# Side-chain replacements in a minibinder for a Mycetocola histidine phosphatase family protein

The target is a histidine phosphatase family protein from Mycetocola.

Target sequence: MQITLIRHGQTDWNHQRRLQGATDVPLNETGREQARTAGATLPRAFDVVTSSPLGRARETAALLATQLDLAVVGAYPAITERSFGEAEGKTGPEVMELWPDRNYPGQESEQDLIARALVGLDEIAAAHPGQRVLAVSHGALIRLLTEAVSGAGREPVANLEPVTFERVGQTWRVVETPAGSVDSALSA

Starting minibinder: SMTWKERQAALRKEVSEYVTAVRKHPQPESEEMLSELDAVQALLDADTEAKVEEAFTALYRIIEKHQM

Here is the predicted structure of the unmutated complex.
Amino acid sequence: MQITLIRHGQTDWNHQRRLQGATDVPLNETGREQARTAGATLPRAFDVVTSSPLGRARETAALLATQLDLAVVGAYPAITERSFGEAEGKTGPEVMELWPDRNYPGQESEQDLIARALVGLDEIAAAHPGQRVLAVSHGALIRLLTEAVSGAGREPVANLEPVTFERVGQTWRVVETPAGSVDSALSA
Amino acid sequence: SMTWKERQAALRKEVSEYVTAVRKHPQPESEEMLSELDAVQALLDADTEAKVEEAFTALYRIIEKHQM
């Protein structure tokens, strides 16, 4: 069984370089077009689409599902973006000024994020046995989960960049990432 | 939308803000960050639309990589 996590489309805070986290920032029009384009170009290799409950992920999932002619099934809080606490809505220079040690008040730890992301994969697998699932999630979650599962450093995940996880016994492994998706998702 | 020259000017200002912040608040990865930001400046200095778009992508990756 395979789960492909894909980062949601662009939001205005992505474009403005503001940390989003758990703040429910909607897709912008560029993000909607990214989702339509990705849905038109992704292989017809999925059975269902799902997402985190954040609006940007749900809207991306709906757009992908329309292009792929698939059903959207449920939502999974466990694959919601990392909470950045009080740093949400701020730019890099702003957070460096306020918290130079990167200890943002209320920020979710990397270990807690990785633990709940693994729970999220297990929940999706239990609900969709033998299915190929496309699940819309978020940049920090996908990157940190990929690093934890593969044991290797991971480059940032672009909007609409997919990463595929395969169930192996009671664990997960990363399946090779398509090389061409990174650049298209980063266009402004 | 903005012209590519307007995007170039905005991006030069943004990179300068990151450089200032990194130098003001040293981190273990500051040398790497500054080297990467310097490469973005070089792309902007090439003064073409293609290089400005490449610089935008490069800055985005730097920001995401270091959670800036």

All structures here are computed models, so every effect on binding is a prediction rather than a measurement.

The first mutant puts threonine in place of the binder's Lys24, which forms a salt bridge with target Glu97, and tryptophan in place of Phe56, which rests against target Arg17 and Ala188. It ranks about level with the starting design, which remains the baseline, the best design so far. Trp56 keeps the same partners, while Thr24 has no steady contact, suggesting that this salt bridge is dispensable.

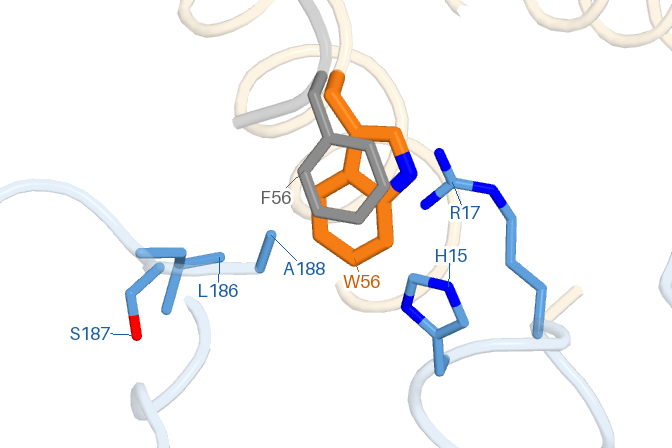
Tryptophan (orange) in place of binder Phe56 (gray), with target residues including Arg17 and Ala188 in blue. In every panel, a dashed line is a polar contact in that particular model; the text counts only contacts that most of the models share.

Next come arginine in place of binder Glu17, which grazes target Pro93, and phenylalanine in place of His25, a loop residue that lies against target Met96, Glu97 and Pro100 and hydrogen-bonds to Glu97. The pair is predicted to be harmless but no help, and is not kept. The arginine meets Pro93, and Phe25 retains all three neighbors without the hydrogen bond, so a ring's packing may be enough here.

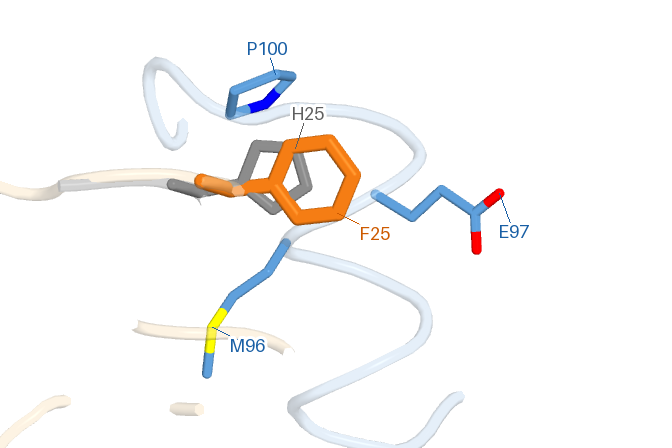
Phenylalanine in place of binder His25, beside target Met96, Glu97 and Pro100.

In the binder's third helix, phenylalanine goes in place of Gln67, which hydrogen-bonds to target Arg82. This mutant ranks far higher and becomes the baseline. Phe67 settles against target Gly92, Val95, Met96 and Arg102, and its backbone hydrogen-bonds to target Tyr104. Covering this largely nonpolar patch with a ring probably outweighs both the lost bond to Arg82 and the contacts that binder Met68 gives up with Gly92 and Met96.

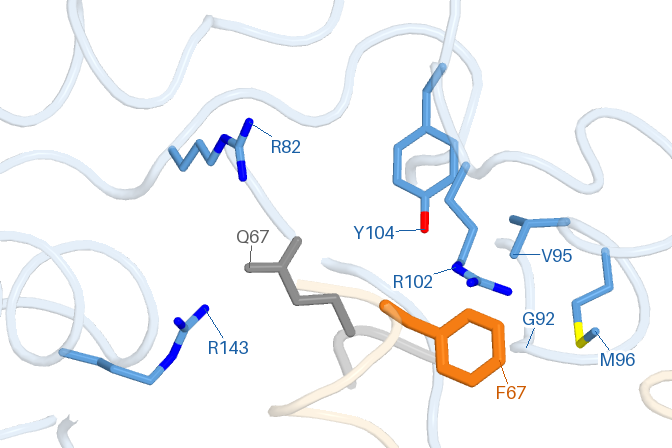
Phenylalanine in place of binder Gln67, among target Arg82, Gly92, Val95, Met96, Arg102 and Tyr104.

Binder Glu14, in the first helix, lies against target Arg17 and forms a salt bridge with it. Leucine in place of Glu14 is predicted to be very harmful. Leucine still touches the arginine but cannot pair with its positive charge, which is the likely cost. Binder Leu59 also loses contact with that arginine.

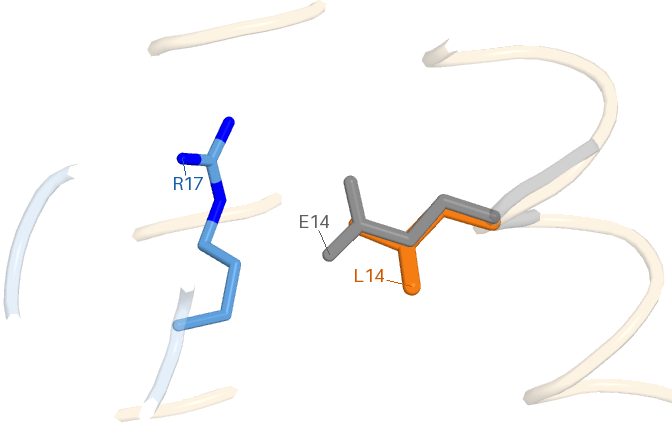
Leucine in place of binder Glu14, next to target Arg17.

Another mutant has threonine in place of Glu53, a third-helix residue with no lasting hold on the target. The ranking is essentially unchanged, and the baseline stays. Threonine finds no steady partner either, as might be expected of a position outside the interface.

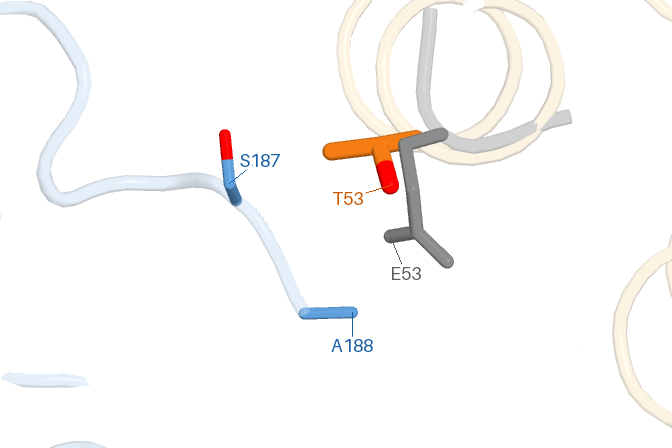
Threonine in place of binder Glu53, with target Ser187 and Ala188.

At the binder's tail, valine goes in place of Met68, which now touches target Leu19 and Phe84 and hydrogen-bonds through its backbone to target Arg82 and Arg143. The predicted effect is neutral, so methionine stays. Valine keeps the Arg82 bond and sits against target Phe84 and Ala140, suggesting that a shorter nonpolar side chain serves about as well.

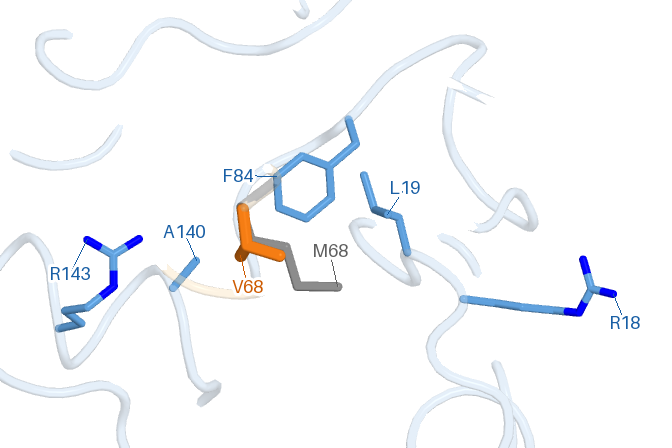
Valine in place of binder Met68, near target Leu19, Phe84, Ala140 and Arg143.

Aspartate in place of His25 changes the binder loop where it meets target Met96, Glu97 and Pro100. This mutant ranks far lower. Its position on the target cannot be modeled reliably, so there are no new contacts to read. One plausible cause is that aspartate removes the ring while bringing a negative charge close to that of Glu97.

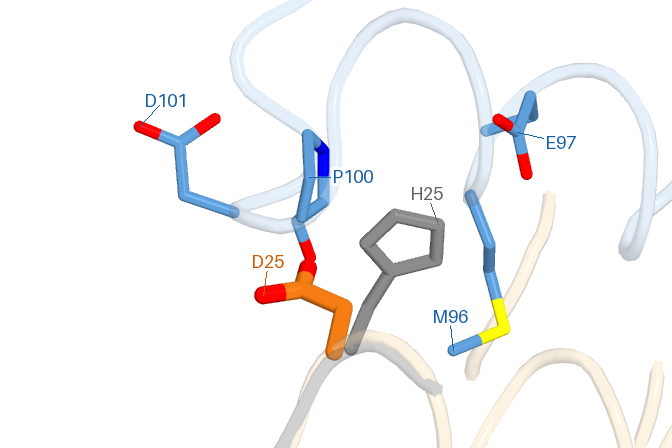
Aspartate in place of binder His25, overlaid on the baseline's pose beside target Met96, Glu97, Pro100 and Asp101.

Binder Tyr18, in the first helix, covers target Gly92 and Pro93 and hydrogen-bonds to the Gly92 backbone. With glutamine in place of Tyr18, the design ranks lower. Glutamine reaches both residues but makes no such bond, and its polar amide may be a poor match for a surface of glycine and proline.

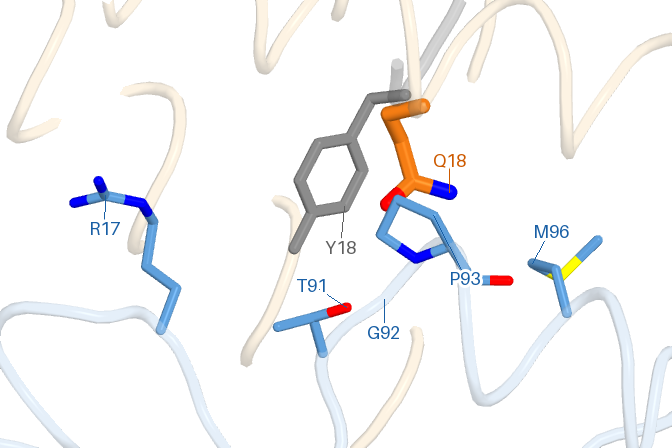
Glutamine in place of binder Tyr18, with target Gly92, Pro93 and Met96.

The next replacement is tyrosine in place of Glu14, the binder's salt-bridge partner for target Arg17. It is predicted to be strongly harmful. The ring lies against the arginine, but the salt bridge is gone. Since leucine and tyrosine both preserve contact and both rank far lower, the negative charge appears to be what counts.

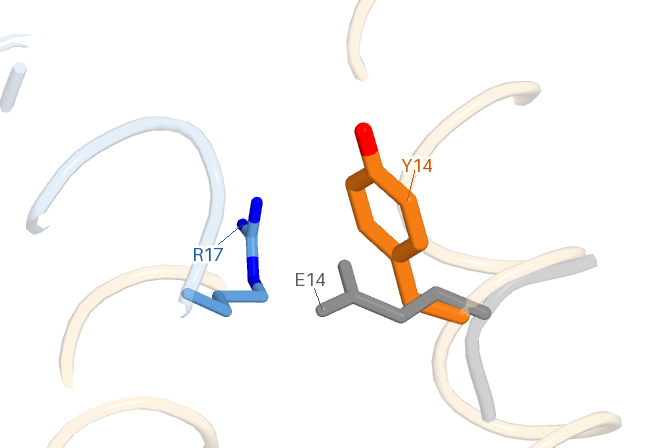
Tyrosine in place of binder Glu14, next to target Arg17.

Further along the first helix, tryptophan goes in place of Val22, which only brushes target Met96. The mutant ranks lower than the baseline. Trp22 reaches both Met96 and target Arg102, so the contacts alone do not explain the drop. Such a bulky ring may be hard to accommodate here.

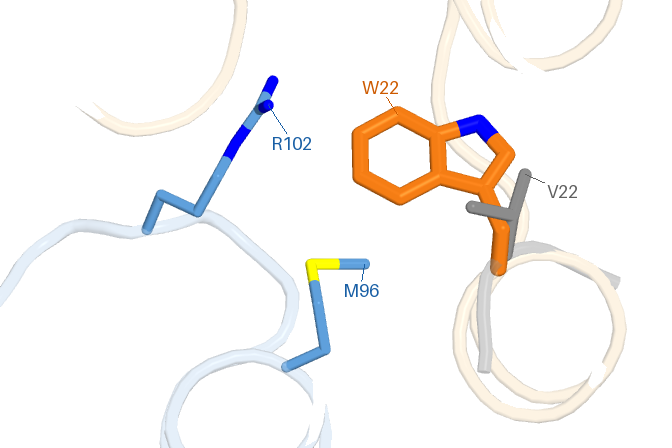
Tryptophan in place of binder Val22, beside target Met96 and Arg102.

Two replacements then arrive together: asparagine in place of His25, which contacts target Met96, Glu97 and Pro100, and glutamate in place of Phe67, which covers target Gly92, Val95, Met96 and Arg102. The combination is predicted to be harmful. Asn25 retains only Pro100. Glu67 loses Gly92 but adds a salt bridge to Arg102 and another hydrogen bond to target Tyr104. The new polar contacts apparently do not make up for two missing rings, though neither replacement can be blamed alone.

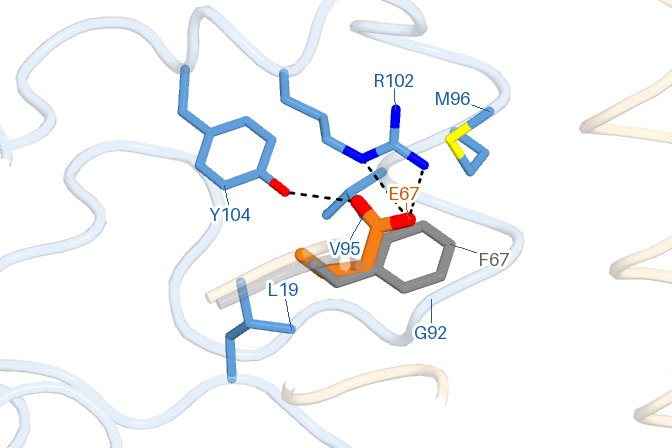
Glutamate in place of binder Phe67, among target Gly92, Val95, Met96, Arg102 and Tyr104.

In the third helix, binder Tyr60 touches and hydrogen-bonds to target Arg7 and Asn14. Threonine in place of Tyr60 ranks higher and is carried forward. Thr60 instead touches and hydrogen-bonds to target Arg17. Elsewhere, binder Tyr18 gains contact with target Met96, and binder Gln27 bonds to the backbone of target Pro100. The smaller side chain may let the binder seat itself better while offering the arginine a hydroxyl.

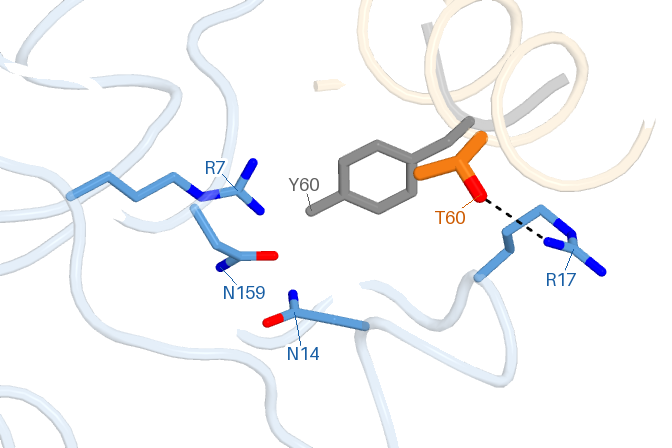
Threonine in place of binder Tyr60, with target Arg7, Asn14 and Arg17.

On this baseline, phenylalanine goes in place of Tyr18, which spans target Gly92, Pro93 and Met96 and still bonds to the Gly92 backbone. The two designs rank about equally, and tyrosine stays. Phe18 keeps Pro93 and Met96 without a hydroxyl, which suggests that the hydrogen bond contributes little.

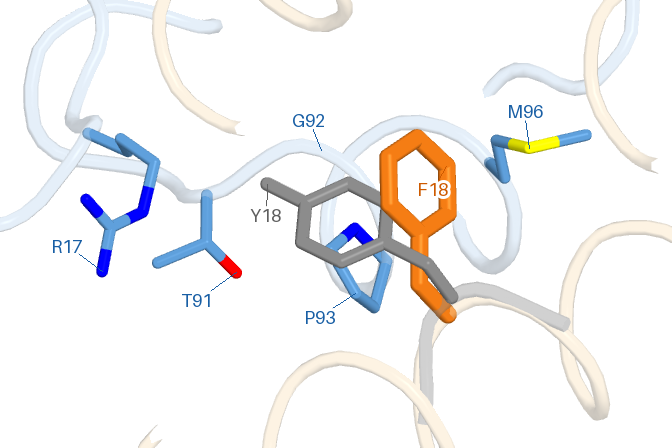
Phenylalanine in place of binder Tyr18, near target Gly92, Pro93 and Met96.

Methionine in place of Tyr18 presents a flexible chain to those same three target residues. It is predicted to be harmless, with no gain to carry forward. Met18 touches Gly92 and Pro93, just as glutamine does on the earlier baseline. Taken together, the variants at this position point to nonpolar character as more important than a ring or a hydrogen bond.

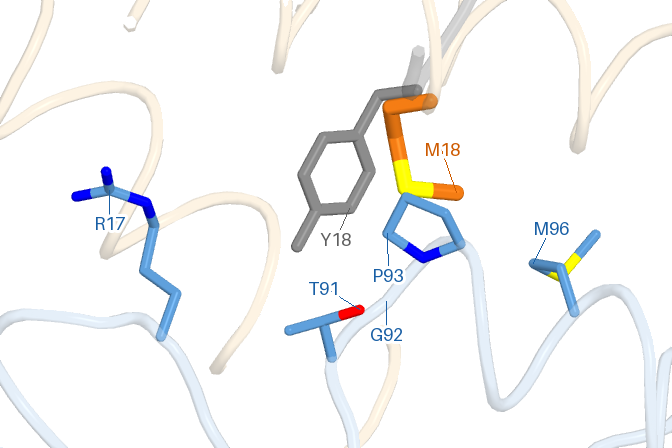
Methionine in place of binder Tyr18, near target Gly92, Pro93 and Met96.

The following mutant combines aspartate in place of Glu29, a loop residue salt-bridged to target Arg102, with arginine in place of Lys65, a third-helix residue resting on target Pro156. The pair is predicted to be helpful, and both join the baseline. Asp29 preserves its salt bridge, Arg65 forms one with target Glu155, and binder Gln27 gains contact with target Asp101. The added charge pair is a plausible reason, but the shorter acid could also contribute.

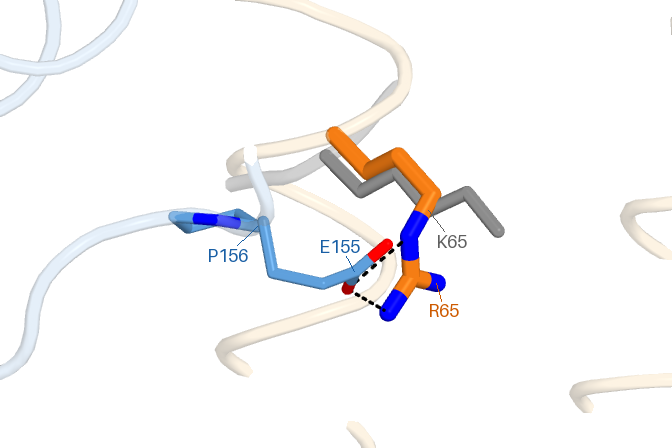
Arginine in place of binder Lys65, beside target Glu155 and Pro156.

Binder Ile63, also in the third helix, touches only target Arg17. With phenylalanine in place of Ile63, the mutant ranks higher and takes over as the baseline. The ring keeps that contact and extends to target Arg18, Leu19 and Gly92. This broader packing probably outweighs the losses elsewhere, which include the hydrogen bonds from binder Tyr18 to target Gly92 and from binder Met68 to target Arg143.

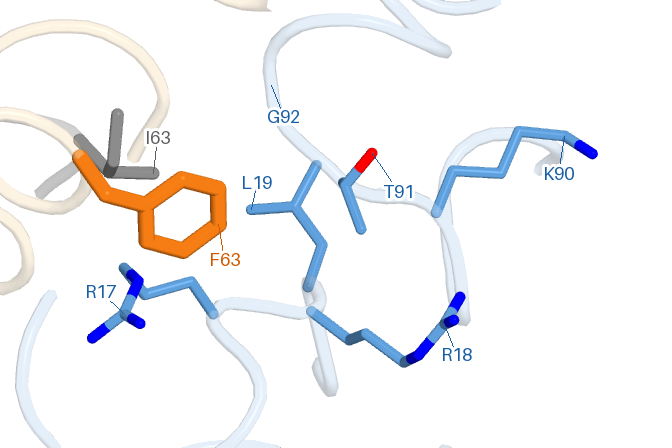
Phenylalanine in place of binder Ile63, among target Arg17, Arg18, Leu19 and Gly92.

One helical turn away, glutamate goes in place of Leu59, which leans on target Arg17. The replacement is predicted to be harmful. Glu59 keeps the contact and even adds a salt bridge, so the contacts offer no direct explanation. Binder Glu14 already pairs with this arginine, and a second acid may not repay the cost of shedding its water.

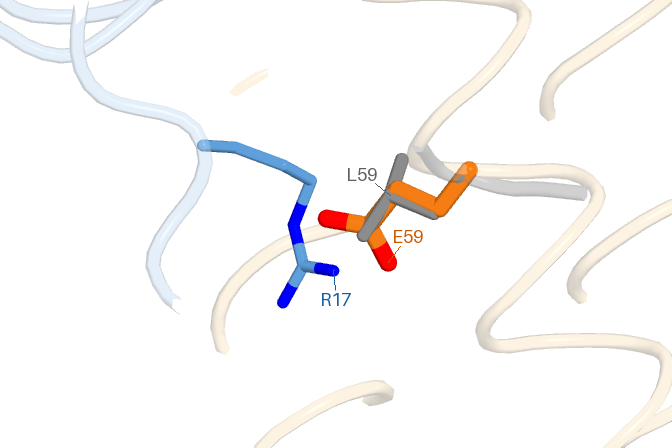
Glutamate in place of binder Leu59, next to target Arg17.

Lysine in place of binder Glu17 reverses a charge in the first helix, where the glutamate now rests on target Pro93. The ranking holds about steady, and the baseline is unchanged. Lysine touches the same proline, suggesting that this contact is indifferent to the sign of the charge.

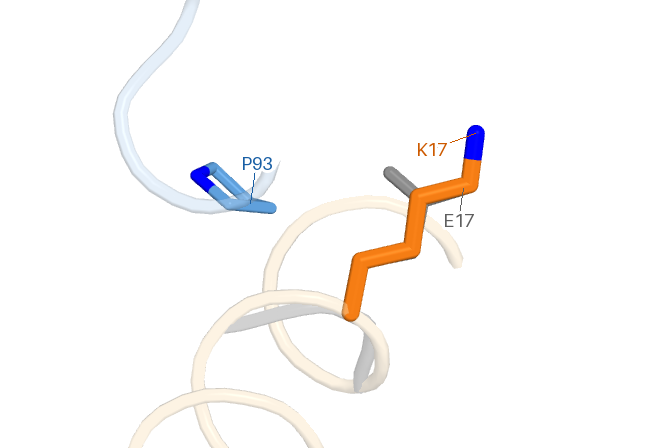
Lysine in place of binder Glu17, next to target Pro93.

The best design overall has aspartate in place of Glu29, threonine in place of Tyr60, arginine in place of Lys65, and phenylalanine in place of both Ile63 and Gln67. It ranks far higher than the start, and its interface is predicted with confidence.

Final minibinder: SMTWKERQAALRKEVSEYVTAVRKHPQPDSEEMLSELDAVQALLDADTEAKVEEAFTALTRIFERHFM

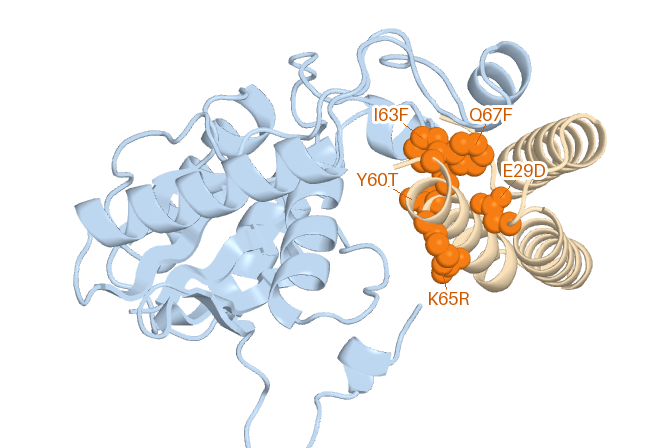
The final complex, with the target in pale blue, the binder in pale orange and the side chains that differ from the start as orange spheres.

For this target, the predictions favor aromatic packing from the binder's third helix: Phe67 on the patch formed by target Gly92, Val95, Met96 and Arg102, and Phe63 across target Arg17, Arg18, Leu19 and Gly92. Around target Arg17, they favor an acid at binder position 14, nonpolar leucine at 59 and small, hydroxyl-bearing threonine at 60. Binder position 18 does best with an aromatic or nonpolar side chain over target Pro93, and position 25 appears to prefer a ring beside target Glu97 and Pro100. Binder Asp29 and Arg65 are favored as a pair, opposite target Arg102 and Glu155.

On the binder, the predictions argue against removing the charge at position 14, introducing an acid at 25 or 59, using glutamine at 18 or tryptophan at 22, and trading the ring at 67 for a polar side chain. An extra salt bridge or hydrogen bond does not by itself promise a higher rank, especially when it comes at the expense of a well-placed nonpolar side chain.